The target is an integrase DNA-binding domain-containing protein from Methylobacterium oxalidis, and the sequence used may be just one domain of it. The site takes in one face of a helix and the strands and loops beside it.

Target sequence: MAQRPHPFVIDIKPAWHTPGRYTYSVGRIGKPKSYSAQTFATFSEARLAAQAELNELITAWERDSA

Starting antibody Fv: VH: QVQLVQSGAEVKKPGSSVKVSCKASGGTFSELFISWVRQAPGQGLEWMGWIDVKLDATNYAQKFQGRVIITADESSNTAYMELNSLKSEDTAVYYCAKMDLISSKSDPGGEFLVPDIWGQGTMVTVSS VL: DIVLTQTPLSLPVSLGDQASISCRSSQSLLRSSGNTDTHWYLQKPGQSPKLLIYKVSNRYSGVPDRFSGSGSGTDFTLKISRVEAEDLGVYFCSQLTGHPRTTFGAGTKLELK

This is the structural model for those sequences.
């Protein structure tokens, strides 16, 4: 259960067509997800990129909700 | 140094749900990855899913997709696993385990998550 | 799904014996990085599993050097050079080639003859 009441969902998973690499998806609850434009060599790199995008989305959402 | 303490044994009827808790101490909860693994009596280990606490990101084994919900509550340093629509085949000891992200600075592609510290287990018995 | 097949399922031994446990994967576990995420656990009766070997051959902290792991691709082996009473229990191999899809072998029970 997230401590911040925002509508975004994020997931990190192996890239489908590139064994040993990672991708992430992000989306709004109830809406289609989008996948990262690139794959990442490590889980940590994918996670860091995902966190950065999530933070940007939350910030924009909070501004629009003000 | 991380310790995981799980909730007590439960007896459930078929069709009901169970929610097992896993309280962490001795570390920074928001940095943890918590995995859930079960073991039927006399059987092997079966991975159910895990949660990245910081991102609130979950992943479930295909067998349990749609029946299992894994959550984390940072205010109580507790992770939860809820299993719905229980059947007698769900009788098992349920374990939580923290995962350690092991990597080499000289080989970043070698990063992997491995369960290293396990809770004591929670027996869930499903019977009519 | 990746299936891990352990052999033997039961391994009777005398104390002081060498022991060897095999784990075979339904598909290669070699990552593009050259790494393999195959691990070994020991579960003693009434206890939670304990990590012994990670990433094929690395001993986890506190694991005696009589334990060794080896293998590549689809075939992996755990060896115990001289079995002690504390080594008895069930050994599981596991893999995590694609995060977070962990699978376990069925286990090998190391027990006294």
């Amino acid at each position: 259960m997230a401590q911040r009441p925002h509508p975004f969902v994020i997931d990190i998973k192996p890239a489908w067509h590139t064994p040993g690499r990672y991708t992430y998806s992000v989306g709004r609850i109830g809406k289609p997800k989008s996948y990262s434009a690139q794959t990442f060599a490590t889980f940590s790199e994918a996670r860091l990129a995902a966190q950065a995008e999530l933070n940007e989305l939350i910030t924009a959402w909070e501004r629009d909700s003000a | 140094q991380v310790q995981l303490v799980q909730s007590g044994a439960e007896v459930k009827k078929p069709g009901s749900s169970v929610k097992v808790s896993c309280k962490a101490s001795g570390g920074t909860f928001s940095e943890l990855f918590i995995s859930w693994v079960r073991q039927a009596p006399g059987q092997g280990l079966e991975w159910m899913g895990w949660i990245d606490v910081k991102l609130d990101a979950t992943n479930y084994a295909q067998k349990f997709q749609g029946r299992v919900i894994i959550t984390a509550d940072e205010s109580s340093n507790t992770a939860y696993m809820e299993l719905n629509s229980l059947k007698s085949e769900d009788t098992a000891v349920y374990y939580c385990a923290k995962m350690d992200l092991i990597s080499s600075k000289s080989d970043p592609g070698g990063e992997f998550l491995v369960p290293d510290i396990w809770g004591q287990g929670t027996m869930v018995t499903v019977s009519s | 799904d990746i299936v891990l097949t352990q052999t033997p399922l039961s391994l009777p031994v005398s104390l002081g014996d060498q022991a060897s446990i095999s784990c075979r994967s339904s598909q290669s576990l070699l990552r593009s990085s050259g790494n393999t995420d195959t691990h070994w656990y020991l579960q003693k009766p009434g206890q939670s599993p304990k990590l012994l070997i990670y990433k094929v051959s690395n001993r986890y902290s506190g694991v005696p050097d009589r334990f060794s792991g080896s293998g590549s691709g689809t075939d992996f082996t755990l060896k115990i050079s001289r079995v002690e009473a504390e080594d008895l229990g069930v050994y599981f191999c596991s893999q995590l080639t694609g995060h977070p899809r962990t699978t376990f072998g069925a286990g090998t029970k190391l027990e006294l003859k």

All structures and binding effects here are computed, and would need experiments to confirm them. Numbering runs sequentially along each chain. Binder residues are marked VH or VL, and unmarked ones belong to the target. Each mutant is built on and compared with the baseline, the best design so far. The starting Fv cannot be placed reliably on the target.

VH P108I with VH G109Q, both in CDR-H3, is predicted to be harmless, scoring about level with the start. Placement remains uncertain, so there are no contacts to interpret, and neither replacement is kept.

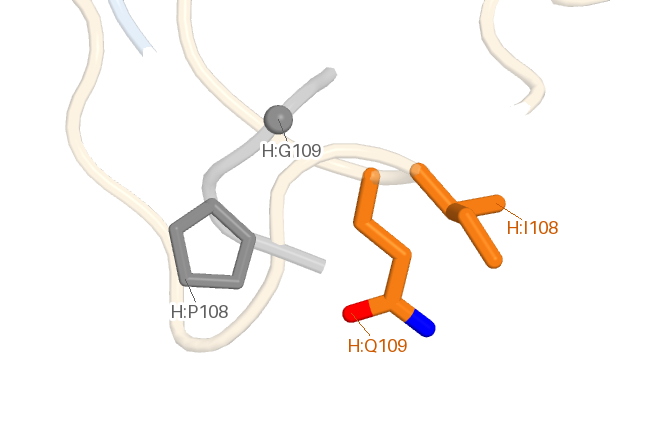
VH P108I and G109Q, with the old binder laid onto the new pose and no target residue near enough to draw; close-ups show old side chains gray, new ones orange and target residues blue. Only one of the repeated predictions is pictured each time, with dashes for its possible hydrogen bonds; the text goes by what most predictions agree on, which may be fewer bonds.

With VH L113I and VL H99M, predicted affinity increases, and this mutant becomes the baseline. The Fv now adopts a defined pose. VL M99 in CDR-L3 lies against Y22 and F43, while VH I113 in CDR-H3 just grazes F43. Flexible, nonpolar methionine plausibly suits these aromatic rings better than histidine, though the two replacements are not tested separately.

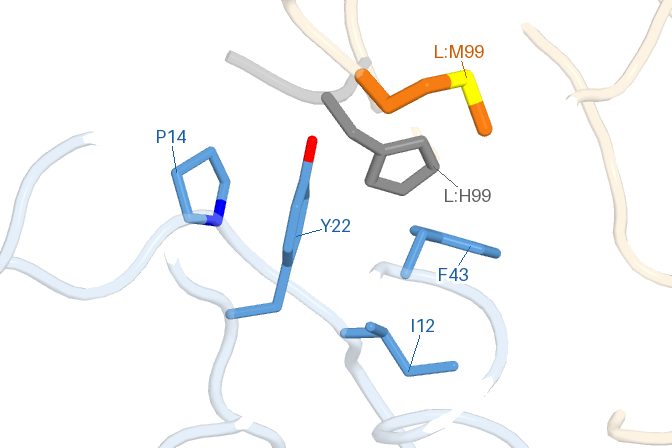
VL H99M with target I12, P14, Y22 and F43.

A mutant combining VH L55Y, VL R31Y and VL M99H scores far below the baseline. The pose becomes unreliable. It gives up the methionine on Y22 and F43, a CDR-H2 leucine resting against R47 and Q51, and a faint CDR-L1 contact with Y22, so blame is hard to assign.

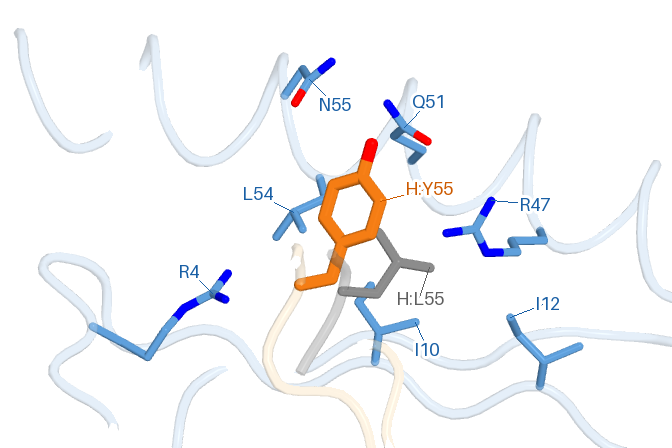
VH L55Y laid onto the baseline pose, near target I10, R47 and Q51.

VL R31G plus VL S33N, in CDR-L1, is predicted to be helpful, and both are carried forward. Glycine drops the arginine's marginal contact with Y22, while asparagine reaches T42 where serine had no stable partner. The pose shifts, costing VH E111 its packing against S44 and VL M99 its packing against Y22, so the contacts only partly explain the gain.

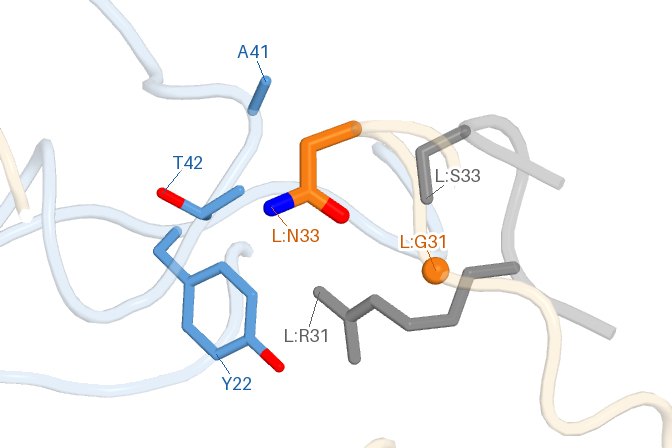
VL R31G and S33N with target Y22, A41 and T42.

Predicted affinity decreases with VH F33A, K54F and L101F, and the baseline stays. VH F54 meets Q51, L54 and N55, where lysine only brushed R47 and Q51. VH F101 extends leucine's R47 contact to F43 and S44, but VH A33 in CDR-H1 nearly loses R47. In the shifted pose, new hydrogen bonds form to R47 and Q51, while VH L55 trades R47 for I10, VH F112 leaves F43 and VL P100 leaves P14. These losses may outweigh the gains.

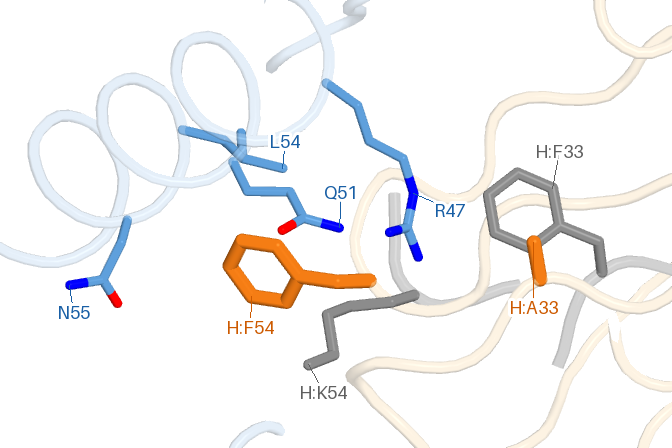
VH K54F and F33A with target R47, Q51, L54 and N55.

Pairing VH L101F with VL M99H is predicted to be very harmful. No dependable pose remains. In the baseline, VL M99 leans on F43 and hydrogen-bonds to Y22 through its backbone. Since the previous mutant docks with VH F101, suspicion falls on the histidine, though the backgrounds differ.

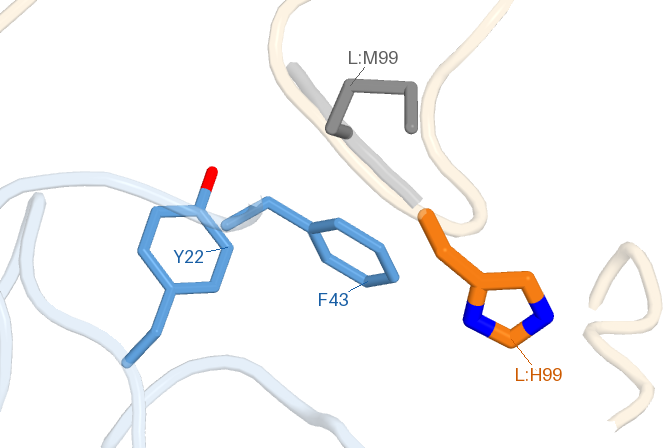
VL M99H laid onto the baseline pose, beside target Y22 and F43.

VH D52P, K54D and L55K together score far below the baseline. The model can no longer place the Fv with confidence. Proline removes VH D52's salt bridge to R47, and lysine puts a positive charge where leucine lay against that arginine. Either could upset CDR-H2.

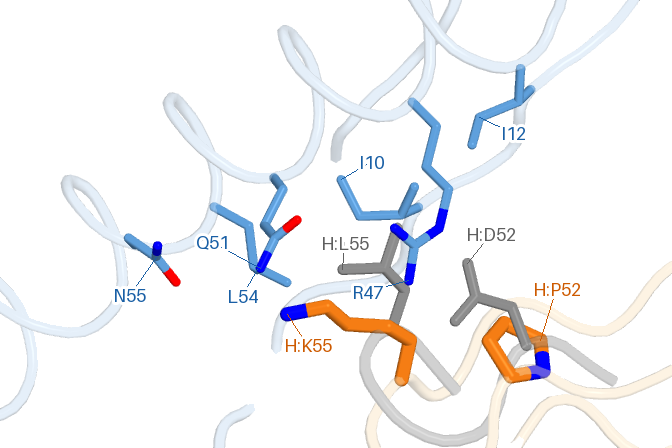
VH L55K and D52P laid onto the baseline pose, near target R47, Q51 and L54.

For VH A57R with VL S32L, predicted affinity decreases sharply. Docking becomes uncertain. Leucine cannot reproduce the serine's hydrogen bond to the A41 backbone, and arginine brings bulk and charge to a position that lightly touched hydrophobic I10.

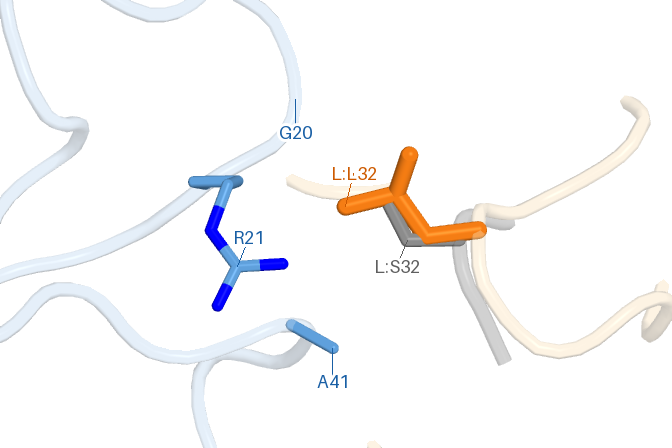
VL S32L laid onto the baseline pose, with target G20, R21 and A41.

The CDR-H2 pair VH K54Q and T58Y is predicted to be strongly harmful. The pose is lost, although the lysine only skimmed R47 and Q51, and the threonine D11. Such light contacts do not explain the drop.

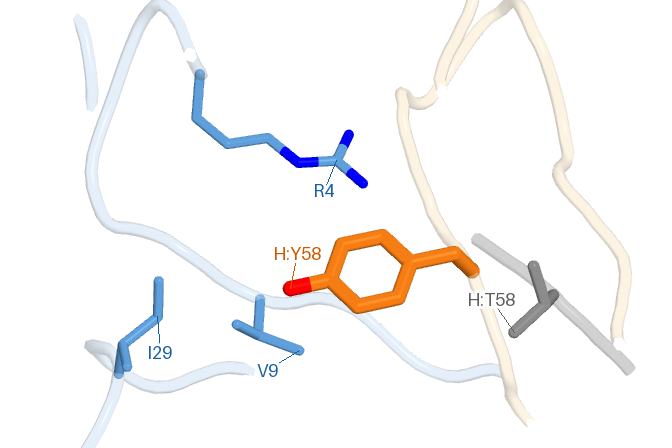
VH T58Y with target R4, V9 and I29.

Combining VH L55Y with VL N33S gives a score far below the baseline. The placement does not hold. The mutant removes the asparagine that met T42 and swaps the leucine on R47 and Q51 for a larger ring, which may fit poorly against the helix.

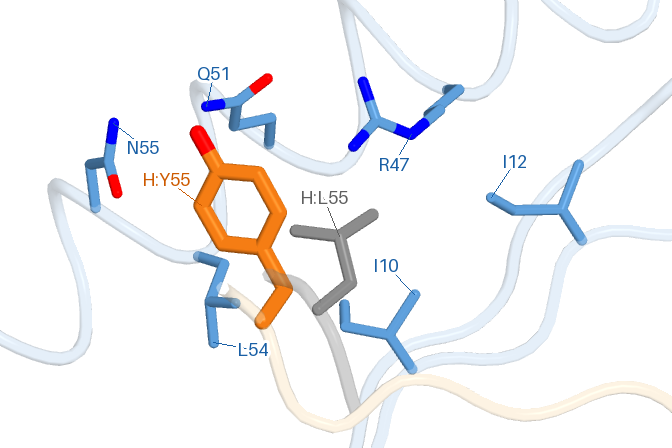
VH L55Y laid onto the baseline pose, near target R47, Q51 and L54.

Predicted affinity decreases steeply with VH L101F, VH G110S and VL M99H. This repeats an earlier unfavorable pair, again without a trustworthy pose. It therefore says little about VH G110, whose backbone hydrogen-bonds to S44 in the baseline.

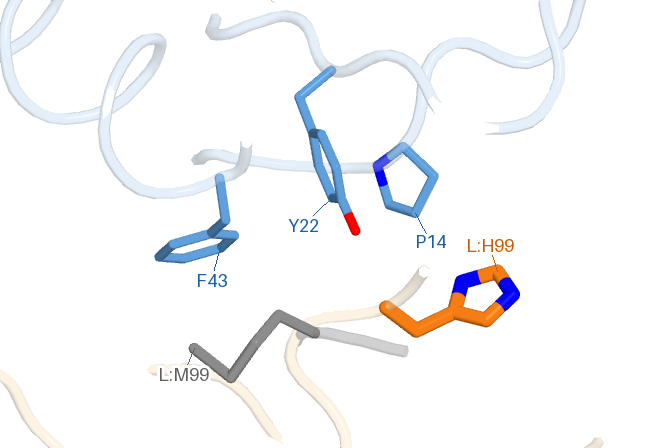
VL M99H laid onto the baseline pose, with target P14, Y22 and F43.

VH L55W, VH L101N and VL T97N are predicted to be very harmful as a set. No clear binding mode emerges. Both leucines flanked R47, and one becomes much bulkier while the other turns polar, possibly spoiling the fit around the arginine. The threonine had only a glancing contact with Y22.

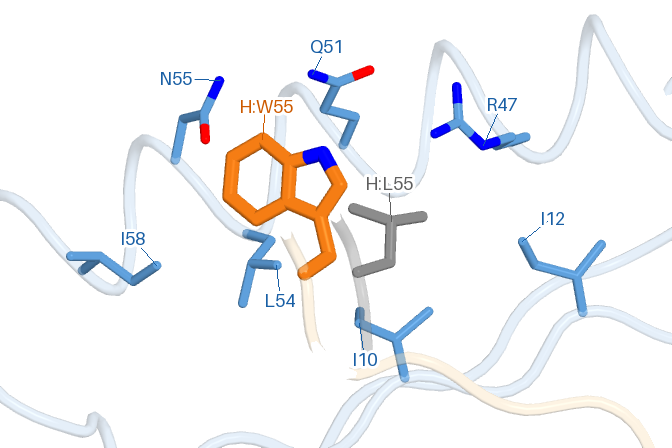
VH L55W laid onto the baseline pose, near target R47, Q51, L54 and I58.

The mutant with VH N59K and VL P100F scores below the baseline. Lysine turns faint contacts with D11, I12 and F43 into a salt bridge with D11 and a hydrogen bond to the I12 backbone. However, phenylalanine keeps only P14 of proline's partners, losing F43. As the pose moves, VH F112 also leaves F43, VH L101 leaves R47, and VL M99 loses its bond to Y22. The new polar contacts apparently cannot compensate.

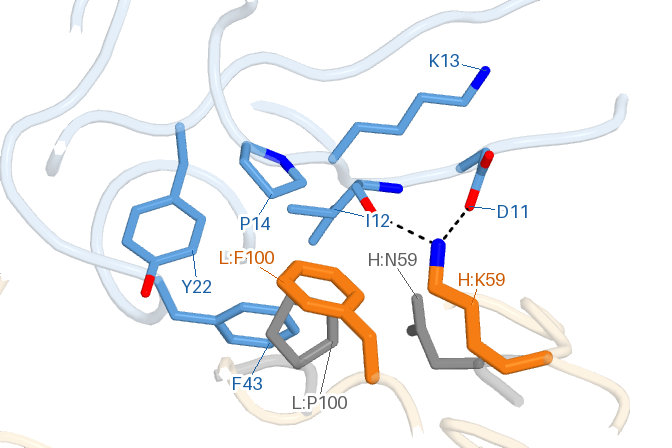
VL P100F and VH N59K with target D11, I12, P14 and F43.

Introducing VH L101W and VL N33M makes predicted affinity decrease greatly. The pose is no longer credible. Tryptophan may crowd R47 where leucine fitted, and methionine changes the shape and polarity of the contact with T42.

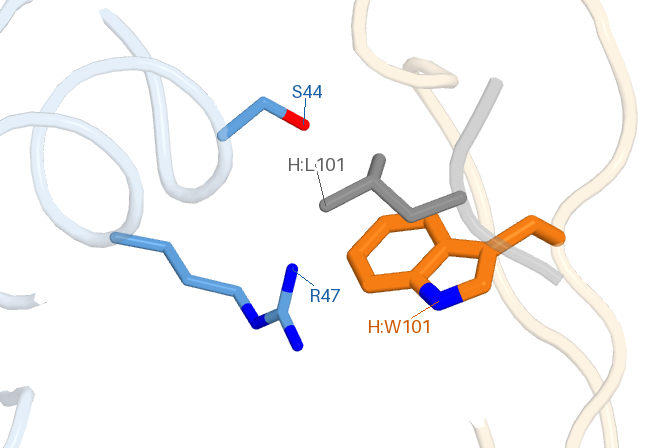
VH L101W with target S44 and R47.

VH L55S, VH F112V and VL N33Y score far below the baseline. The Fv has no settled position. The VH replacements shrink side chains that covered R47, Q51 and F43, probably burying less surface, while tyrosine adds bulk beside T42.

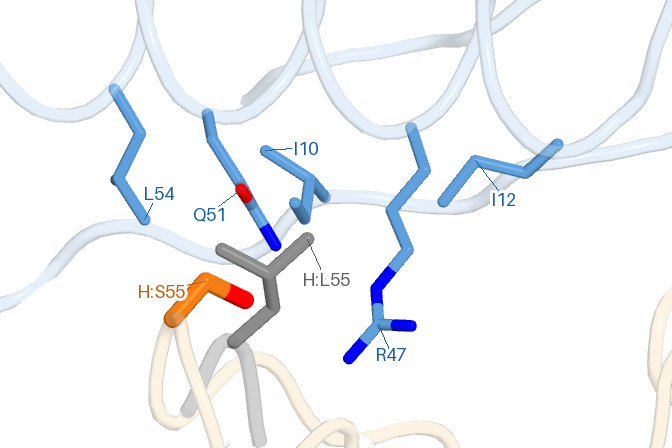
VH L55S with target I10, I12, R47, Q51 and L54.

In CDR-H3, VH G110T with F112M is predicted to be highly harmful. Confidence in the pose disappears. Branched threonine may disfavor the backbone shape that let glycine bond to S44, and methionine removes an aromatic partner of F43.

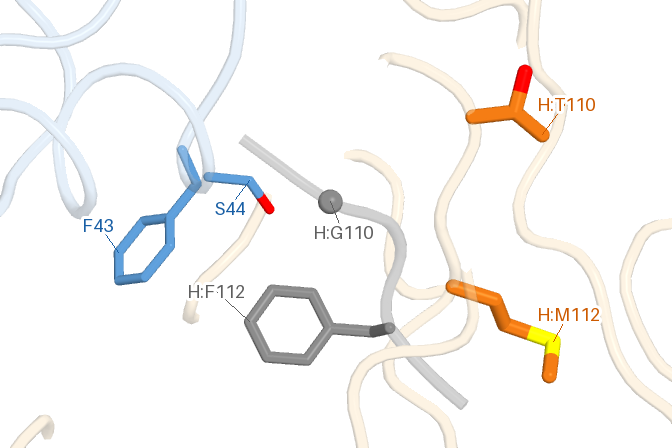
VH F112M and G110T laid onto the baseline pose, with target F43 and S44.

A large decrease in predicted affinity follows VH D52R, VH L55V and VL T97N. The complex is poorly defined. Charge reversal is a likely cause, since arginine replaces the aspartate paired with R47. The shorter valine and the change near Y22 may also contribute.

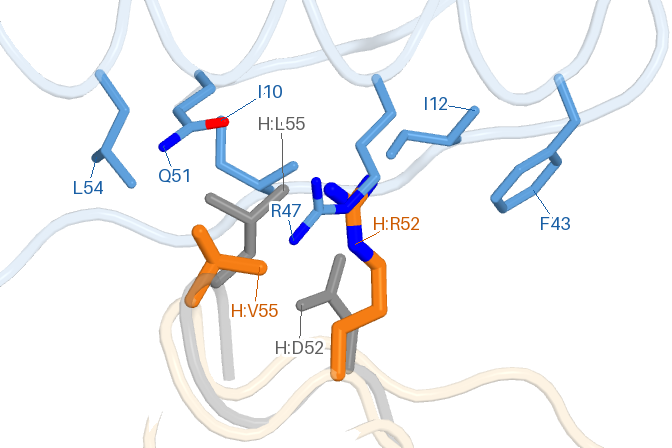
VH L55V and D52R laid onto the baseline pose, near target F43, R47 and Q51.

VH F33L, K54F and A57L score far above the baseline, and all three are kept. VH L33 preserves the packing against R47. VH F54 replaces lysine's light contacts with a broad fit along Q51, L54, N55 and I58, and VH L57 lies against D11 and I12, where alanine only grazed I10. The pose shifts: the VH E31 backbone bonds to R47, VH D52 bonds to Q51, and VH L55 trades R47 for I10. VH L101 leaves R47 and VH F112 leaves F43. Because VH K54F also appears in a lower-scoring mutant, its value seems to depend on the accompanying replacements.

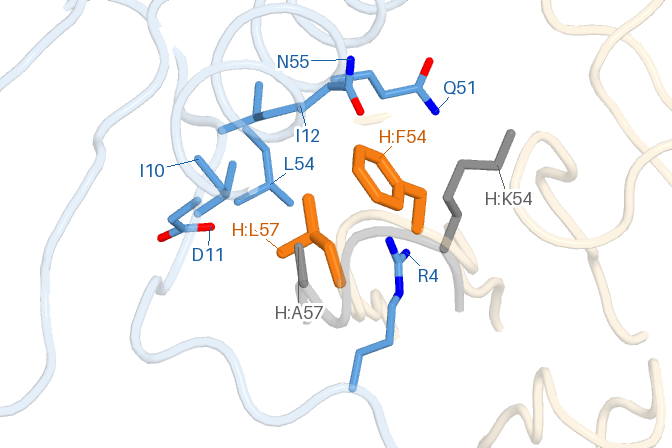
VH K54F and A57L with target D11, I12, Q51, L54 and N55.

That mutant is the best overall, with a confidently modelled interface and predicted affinity far above the start. It carries VH F33L, K54F, A57L and L113I, plus VL R31G, S33N and H99M.

Final sequence: VH: QVQLVQSGAEVKKPGSSVKVSCKASGGTFSELLISWVRQAPGQGLEWMGWIDVFLDLTNYAQKFQGRVIITADESSNTAYMELNSLKSEDTAVYYCAKMDLISSKSDPGGEFIVPDIWGQGTMVTVSS VL: DIVLTQTPLSLPVSLGDQASISCRSSQSLLGSNGNTDTHWYLQKPGQSPKLLIYKVSNRYSGVPDRFSGSGSGTDFTLKISRVEAEDLGVYFCSQLTGMPRTTFGAGTKLELK

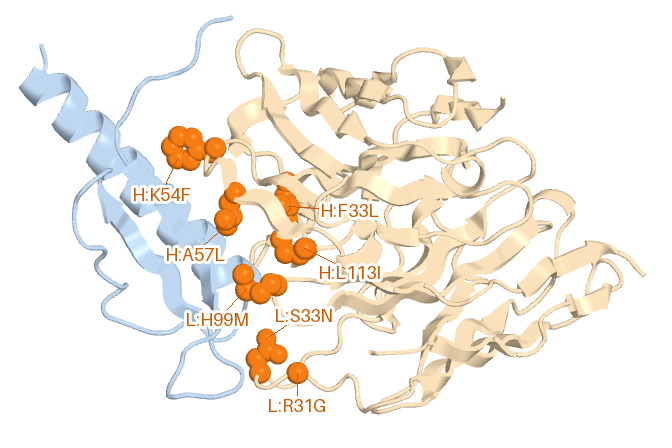
The final complex, with the target pale blue, the binder pale orange and side chains that differ from the start as orange spheres.

For this target, the predictions favor acidic partners for R47 with nonpolar packing alongside: VH D52 and E111 form salt bridges, VH L33 lies against it, and the VH E31 backbone adds a hydrogen bond. They favor a hydrophobic CDR-H2, with phenylalanine at VH 54 along the helix, leucine at VH 55 between I10 and the helix, and leucine at VH 57 against D11 and I12. Around F43 they favor VH W50, VL P100 and VL M99, whose flexible side chain also reaches I12, K13, P14 and Y22. Hydrogen bonds from VL S32 to the G20 backbone and from the VL G98 backbone to Y22 secure the edge.

The predictions argue against histidine at VL 99, losing the acid at VH 52, replacing leucine at VH 55 or VH 101, and giving up F43 packing for polar contacts. Every mutant carries several replacements, so these preferences are inferences from combinations.